Engineer: The target is a DUF2808 domain-containing protein from Tolypothrix.

Target sequence: MITPSPTLSPTAGTRTAYFTQPPSLLKASTTYNRVSEPGAVYYFTINLPENAGEPLQKITIQQREGLEYIRFQLDKSIAFEGTESQEGQKLELKDISSDQKTQTVSIAFNPPVSPGKKITIGLQARQNPQFDGVYLFGVTAFPQGEKSHSQFLGFGRLHFYRRN

Starting binder: QNFFKNMNERDKKIAEMAIELIRKQGDGKQARKYINRIYQAESGREALLYLEEYYKSQGLPSEAVEELRKVLDQ

Computed backbone of the complex, before any changes:
């Protein structure tokens, strides 16, 4: 007599990591704001407060608005402490990748970034868009952890202008 | 107060409706944060995207967001 009804145990004991105080998106900017310019770098500056409660493991940047999708040269993209005008120590990346279906760039840090730092991600654009207007990039932060609750930080706004 | 200064009348209406929808769902810190972001939005599309993110953060179904999107796209 055999009654094989395997019961799957729920995943137990893994706590979801949360930022106690979320990071904030301080600034989004570009080195060149004219349409069609090659070689611009789009900077996203993020503050990870001293009381964040968790290190920052990953940032995603998703284009959510704009008349055309912008392509990035990920091998030329960087992350560092400080701002684009006061660049500090380079941050080491575990990975930087993109997903064409969602227009999302993922930037993972190794080690994760400790609380109490201001950091900047610089995405090297292949070329500025050909159509002038506003381009919106949603920025989301992920705390360190096997399970984590991400935090949406808002939209970076980049405006590109027609050439004379 | 110079809310919505870069918006046409339809976009202003969308932004105002998005704020009302958030207020109907709650009055906590998260609701106030997203309402403030919508007040700073520069288009009805941007306002709608903040509404969508708020609904996602609260686990709310998207029907109200989709109805507002239809209005914007007309």
């Amino acid at each position: 007599m055999i009654t094989p009804s395997p019961t799957l145990s729920p995943t137990a004991g893994t706590r979801t990591a949360y930022f106690t105080q979320p990071p904030s998106l301080l600034k989004a900017s570009t080195t060149y704001n004219r349409v069609s310019e090659p070689g611009a770098v789009y900077y996203f500056t993020i503050n990870l407060p001293e009381n964040a409660g968790e290190p920052l493991q990953k940032i995603t940047i998703q284009q959510r608005e704009g008349l055309e999708y912008i392509r990035f040269q990920l091998d030329k993209s960087i992350a560092f402490e400080g701002t684009e005008s006061q660049e500090g120590q380079k941050l080491e990346l575990k990975d930087i990748s993109s997903d064409q279906k969602t227009q999302t760039v993922s930037i993972a840090f190794n080690p994760p970034v400790s609380p109490g730092k201001k950091i900047t991600i610089g995405l090297q654009a292949r070329q500025n868009p050909q159509f002038d207007g506003v381009y919106l990039f949603g920025v989301t932060a992920f705390p360190q952890g096997e399970k984590s609750h991400s935090q949406f930080l808002g939209f970076g706004r980049l405006h590109f202008y027609r050439r004379n | 107060q110079n809310f919505f200064k870069n918006m046409n009348e339809r976009d202003k209406k969308i932004a105002e409706m998005a704020i009302e929808l958030i207020r109907k769902q709650g009055d906590g810190k998260q609701a106030r944060k997203y309402i403030n972001r919508i007040y700073q939005a520069e288009s009805g599309r941007e306002a709608l995207l903040y509404l969508e993110e708020y609904y996602k953060s609260q686990g709310l179904p998207s029907e109200a967001v989709e109805e507002l999107r239809k209005v914007l796209d007309q």

Analyst: All the structures and outcomes we discuss are predicted by a model, and none is an experimental measurement.

Engineer: What does Lys29Phe, in the binder's second helix, do to the starting design?

Analyst: It ranks about the same. Neither lysine nor phenylalanine makes a lasting contact with the target, so the aromatic ring adds nothing evident to the interface. The starting design remains our reference, the best so far.

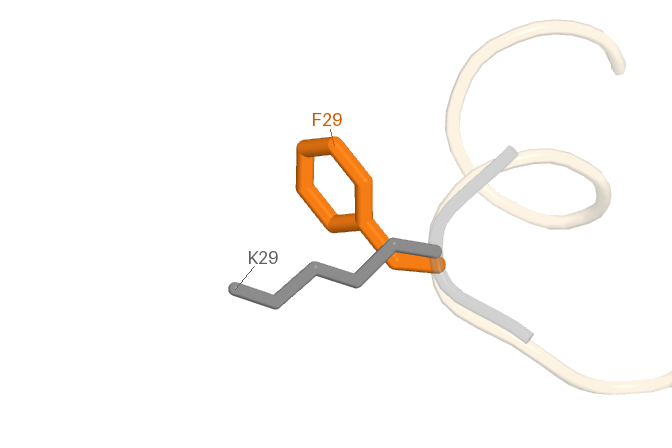
Lys29Phe, with the old side chain gray and the new one orange; target residues, blue in close-ups, are too distant to appear here. In every panel, a dashed line is a polar contact in that particular model; only those that persist from model to model count as bonds in the text.

Engineer: And Glu42Gly, in the loop between the binder's second and third helices?

Analyst: This mutant ranks better and becomes the reference. Glutamate lies against the target's Arg157 and forms a salt bridge with it, whereas glycine only grazes it. Losing those contacts doesn't explain the gain. Possibly glycine's backbone freedom lets the loop turn more comfortably.

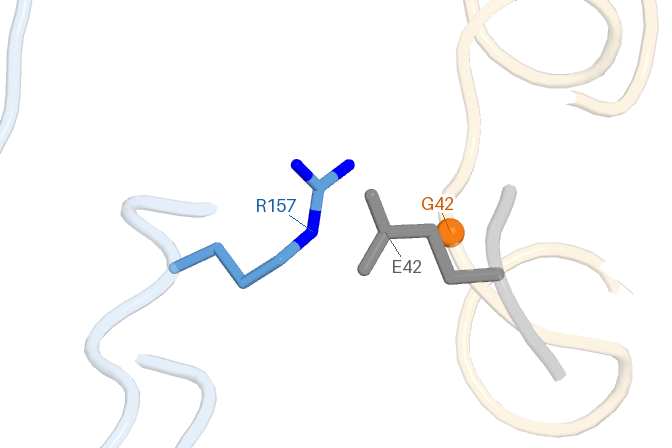
Glu42Gly beside the target's Arg157.

Engineer: What about Lys29Phe with Gly42 in place?

Analyst: Now it ranks far worse, and is dropped. Lys29 still has no consistent partner on the target, yet with phenylalanine the binder can't be placed with confidence. The contacts don't say why, but a substitution tolerated in one background can evidently be costly in another.

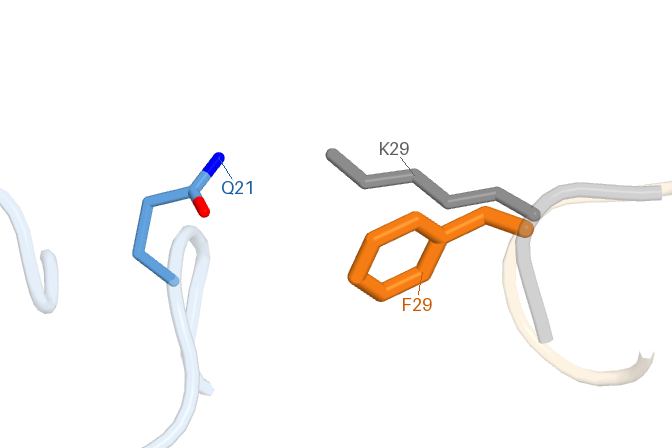
Lys29Phe, overlaid on the reference pose, with the target's Gln21.

Engineer: How does Tyr50Ala, in the binder's third helix, fare?

Analyst: It ranks far worse. Tyrosine rests against the target's Phe152, Gly154 and Phe155 and hydrogen-bonds to the backbone of Phe155. With alanine, no reliable bound arrangement emerges. A methyl group can neither cover that stretch of strand nor make the hydrogen bond, so the binder probably loses an anchor.

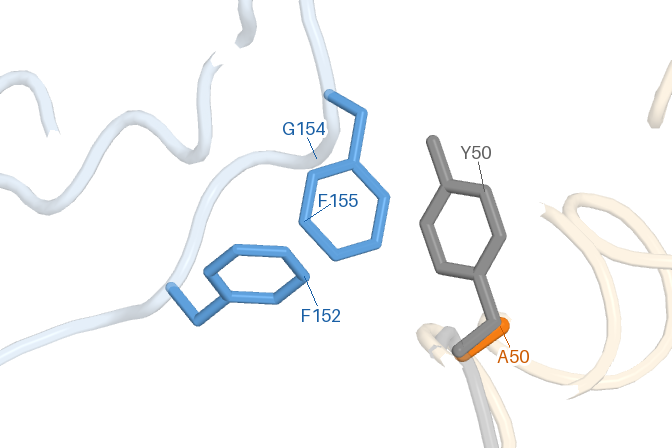
Tyr50Ala, overlaid on the reference pose, with the target's Phe152, Gly154 and Phe155.

Engineer: And Glu53Lys, a turn further along that helix?

Analyst: The charge reversal ranks far worse. Glutamate forms a salt bridge with the target's Arg64 and leans on its Phe152, while the lysine mutant's placement is uncertain. The likely trouble is that attraction to the arginine turns into repulsion.

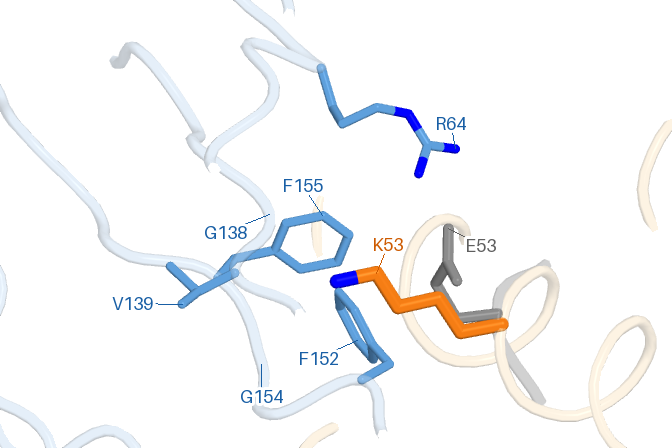
Glu53Lys on the reference pose, with target residues including Arg64, Phe152 and Phe155.

Engineer: What happens with Tyr50Gln?

Analyst: This too ranks far worse, and the prediction settles on no dependable complex. Glutamine can form hydrogen bonds, but it lacks the broad ring that tyrosine lays across the target's Phe152, Gly154 and Phe155. That suggests a polar tip alone is insufficient here.

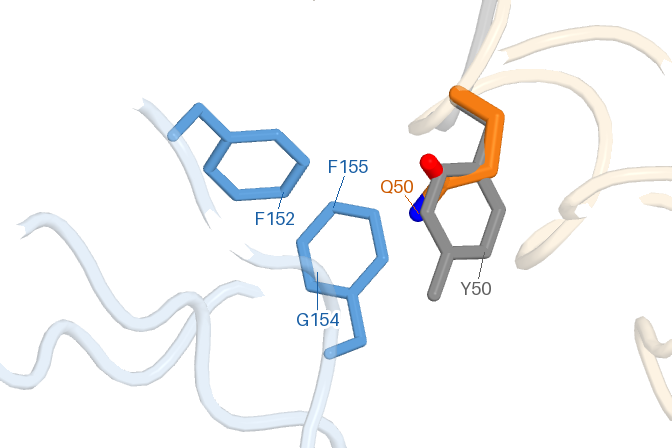
Tyr50Gln on the reference pose, beside the target's Phe152, Gly154 and Phe155.

Engineer: How about Lys56Tyr, also in the binder's third helix?

Analyst: It ranks far worse than the reference. Lys56 sits near the target's Arg64, so removing one of two neighboring positive charges might look helpful. Yet the tyrosine mutant has no well-defined position on the target. The contacts leave this unexplained, and an apparent repulsion proves a poor guide to what can be replaced.

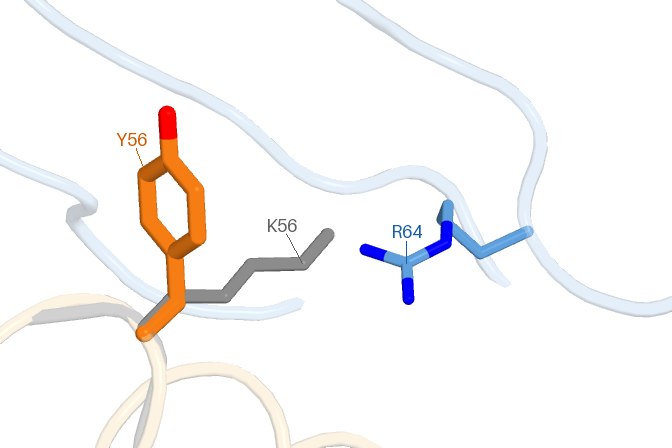
Lys56Tyr, superimposed on the reference pose, near the target's Arg64.

Engineer: What does Lys33Leu do in the binder's second helix?

Analyst: That one ranks better. Lysine just brushes the target's Pro22, and leucine has no persistent target contact, so no new interaction accounts for it. Leucine favors helices and may steady this one, though that is an inference. The reference now carries Lys33Leu/Glu42Gly.

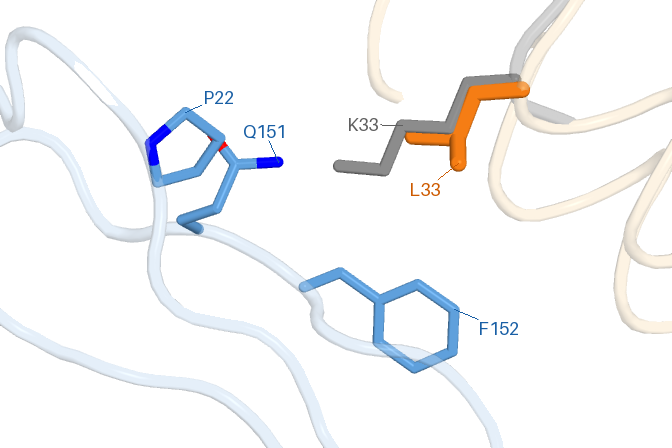
Lys33Leu with the target's Pro22, Gln151 and Phe152.

Engineer: And Arg37Phe, one turn along?

Analyst: The mutant ranks better. Arginine hydrogen-bonds to the backbone of the target's Leu153; phenylalanine instead lies against the target's Phe152, Leu153 and Gly154. A nonpolar side chain plausibly suits this hydrophobic stretch better than a charged one. Elsewhere, the binder's Gln30 gains a hydrogen bond to the target's Gln151, while the binder's Leu49 loses contact with the target's Arg64. Phe37 is carried forward, making the reference Lys33Leu/Arg37Phe/Glu42Gly.

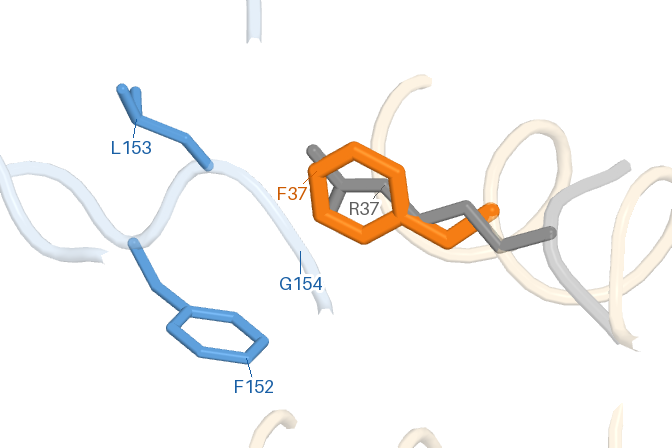
Arg37Phe beside the target's Phe152, Leu153 and Gly154.

Engineer: Where does Lys12Arg, in the binder's first helix, come out?

Analyst: Roughly level with the reference, so it isn't kept. Neither side chain engages the target consistently, and the positive charge is preserved, which probably leaves the interface undisturbed.

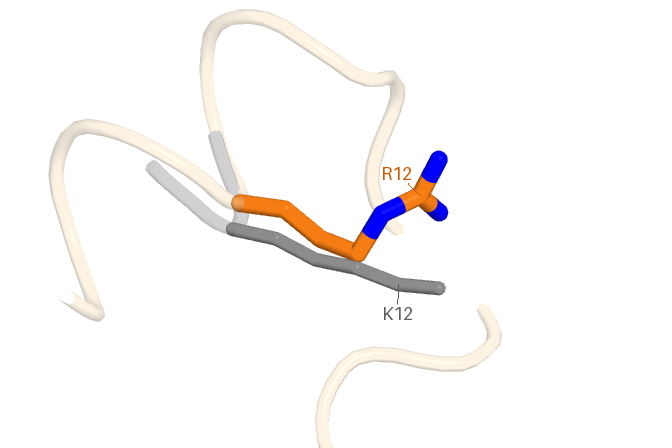
Lys12Arg, with no target residue near enough to be drawn.

Engineer: What about Glu46Pro, in the binder's third helix?

Analyst: Proline ranks far worse. Both residues touch the target's Leu136, but only glutamate makes the salt bridge to its Arg157. Proline also lacks a backbone amide hydrogen and can distort a helix. Either the lost charge pair or backbone strain could be responsible, and this mutant can't separate them.

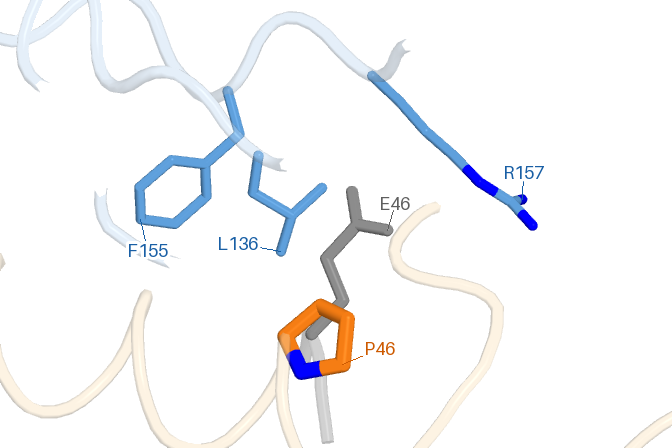
Glu46Pro with the target's Leu136, Phe155 and Arg157.

Engineer: Back in the second helix, how does Lys29Ala compare?

Analyst: Its rank is essentially unchanged. In the current reference, Lys29 hydrogen-bonds to the backbone of Thr20 in a target loop. Alanine gives that up without making another contact, so the bond appears to contribute little. The reference keeps lysine.

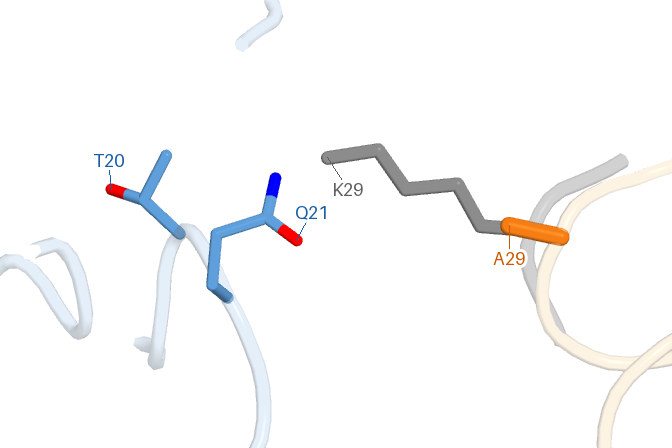
Lys29Ala near the target's Thr20 and Gln21.

Engineer: And Ala41Leu, in the binder's loop next to Gly42?

Analyst: It ranks far worse. Alanine makes a glancing contact with the target's Arg157, and leucine, despite its size, holds no regular target contact. The binder's Phe37 also loses its packing against the target's Phe152. Perhaps the extra bulk shifts the loop and the neighboring helix.

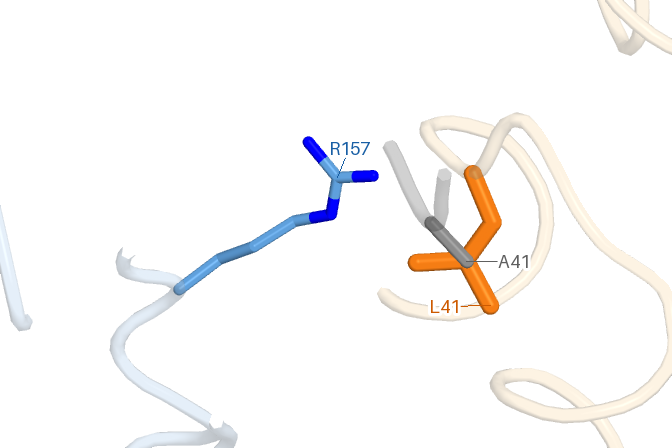
Ala41Leu beside the target's Arg157.

Engineer: What comes of Phe37Met?

Analyst: The two rank about equally. Methionine covers the same target residues, Phe152, Leu153 and Gly154, and the binder's Glu46 gains packing against the target's Arg157. A flexible hydrophobic chain seems able to stand in for the ring, though the reference retains Phe37.

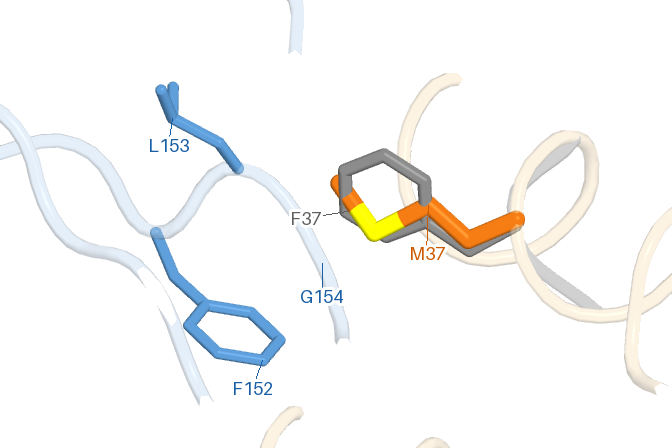
Phe37Met with the target's Phe152, Leu153 and Gly154.

Engineer: How does Tyr50Thr do?

Analyst: Threonine ranks far worse, leaving the binder's position unresolved. It has a hydroxyl, but is probably too short to reproduce tyrosine's bond to the backbone of the target's Phe155 or the surrounding packing. Alanine, glutamine and threonine all lack the ring, which points to a need for its size and reach.

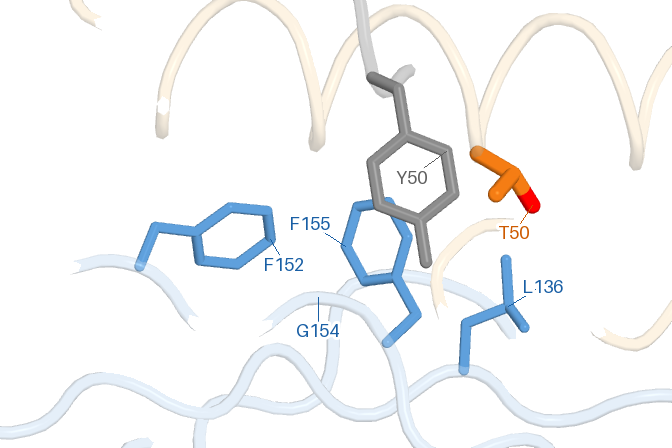
Tyr50Thr on the reference pose, with the target's Leu136, Phe152, Gly154 and Phe155.

Engineer: And Phe37Leu?

Analyst: There is no real change in rank, and Phe37 stays. Leucine still sits against the target's Leu153 and Gly154, though no longer its Phe152. Together with methionine, this suggests that binder position 37 mainly needs hydrophobic bulk over those two residues.

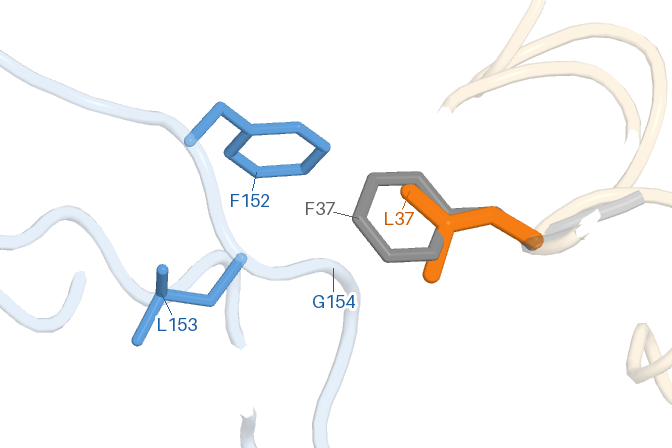
Phe37Leu beside the target's Phe152, Leu153 and Gly154.

Engineer: What about Tyr34Ile, in the binder's second helix?

Analyst: That ranks worse. Both side chains contact the target's Phe152, so a lost partner isn't the explanation. Tyrosine's flat ring may fit that phenylalanine better, or the beta-branched isoleucine may sit less easily in the helix.

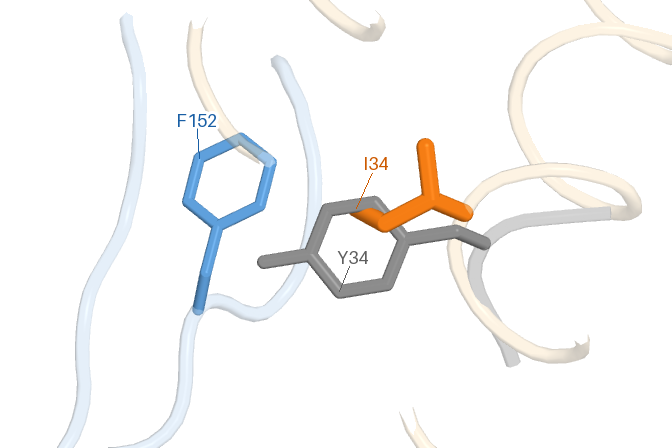
Tyr34Ile next to the target's Phe152.

Engineer: And Gln30Ile, a turn earlier?

Analyst: This mutant ranks far worse. Glutamine hydrogen-bonds to the target's Gln151, which an isoleucine side chain cannot do, and the mutant has no trustworthy docked position. The polar contact may matter, although earlier references lack it, so an effect on the helix itself is also possible.

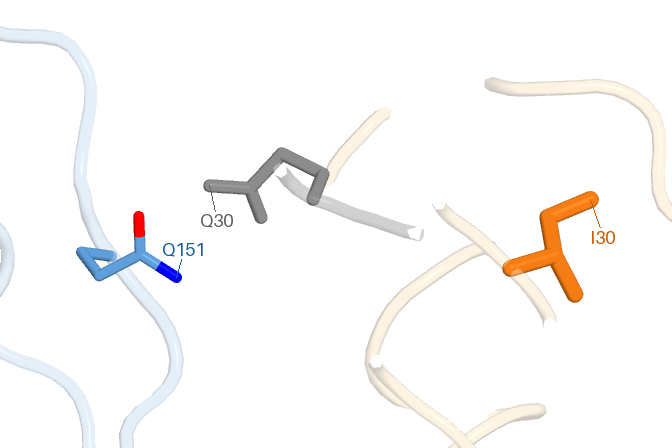
Gln30Ile, overlaid on the reference pose, with the target's Gln151.

Engineer: How does Glu53Arg compare?

Analyst: Like lysine at that position, arginine ranks far worse. It removes the acid that pairs with the target's Arg64 and touches its Phe152, and the complex can no longer be modelled confidently. Two positive replacements with the same outcome support a charge conflict with Arg64, though neither shows how a neutral residue would fare.

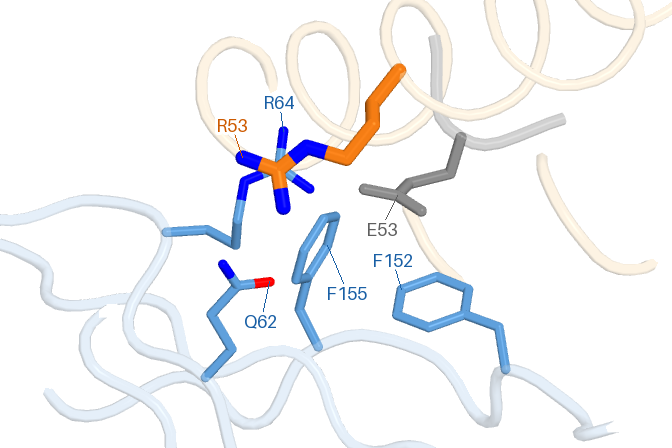
Glu53Arg on the reference pose, with the target's Gln62, Arg64, Phe152 and Phe155.

Engineer: Which design is best overall?

Analyst: Lys33Leu/Arg37Phe/Glu42Gly. It ranks far better than the starting design, and its interface is predicted with confidence.

Its sequence: QNFFKNMNERDKKIAEMAIELIRKQGDGKQARLYINFIYQAGSGREALLYLEEYYKSQGLPSEAVEELRKVLDQ

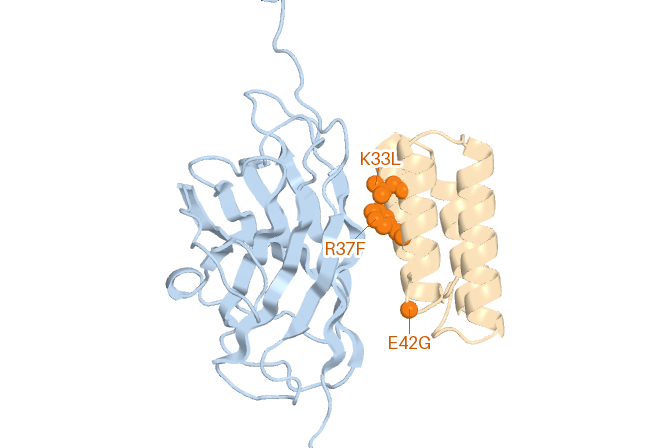
The whole final complex, with the target pale blue, the binder pale orange and the side chains that differ from the start as orange spheres.

Engineer: So what does this target want from a binder?

Analyst: The predictions favor hydrophobic cover over the target's strand from Phe152 to Phe155. The binder's Tyr50 appears central, combining a large ring with a hydrogen bond to the target's backbone. Binder position 34 prefers tyrosine to isoleucine. Position 37 is more permissive: phenylalanine outranks arginine, and methionine or leucine does about as well as phenylalanine.

Around that patch, they favor complementary polar residues. The binder's Glu53 pairs with the target's Arg64, its Glu46 with the target's Arg157, and its Gln30 with the target's Gln151. The final model also has salt bridges from binder Glu52 to target Arg64 and from binder Arg45 to target Glu65, plus binder Leu49 against target Phe155, but no mutant tests those. For reasons the contacts don't settle, the binder does better with leucine at 33 and with small loop residues, alanine at 41 and glycine at 42.

In the binder, the predictions argue against a small or nonaromatic polar residue at 50, a positive charge at 53, proline at 46, isoleucine at 30 and leucine's bulk at 41. They also urge caution with aromatic residues at the edge of the interface: tyrosine at 56 ranks far worse, as does phenylalanine at 29 once Gly42 is present.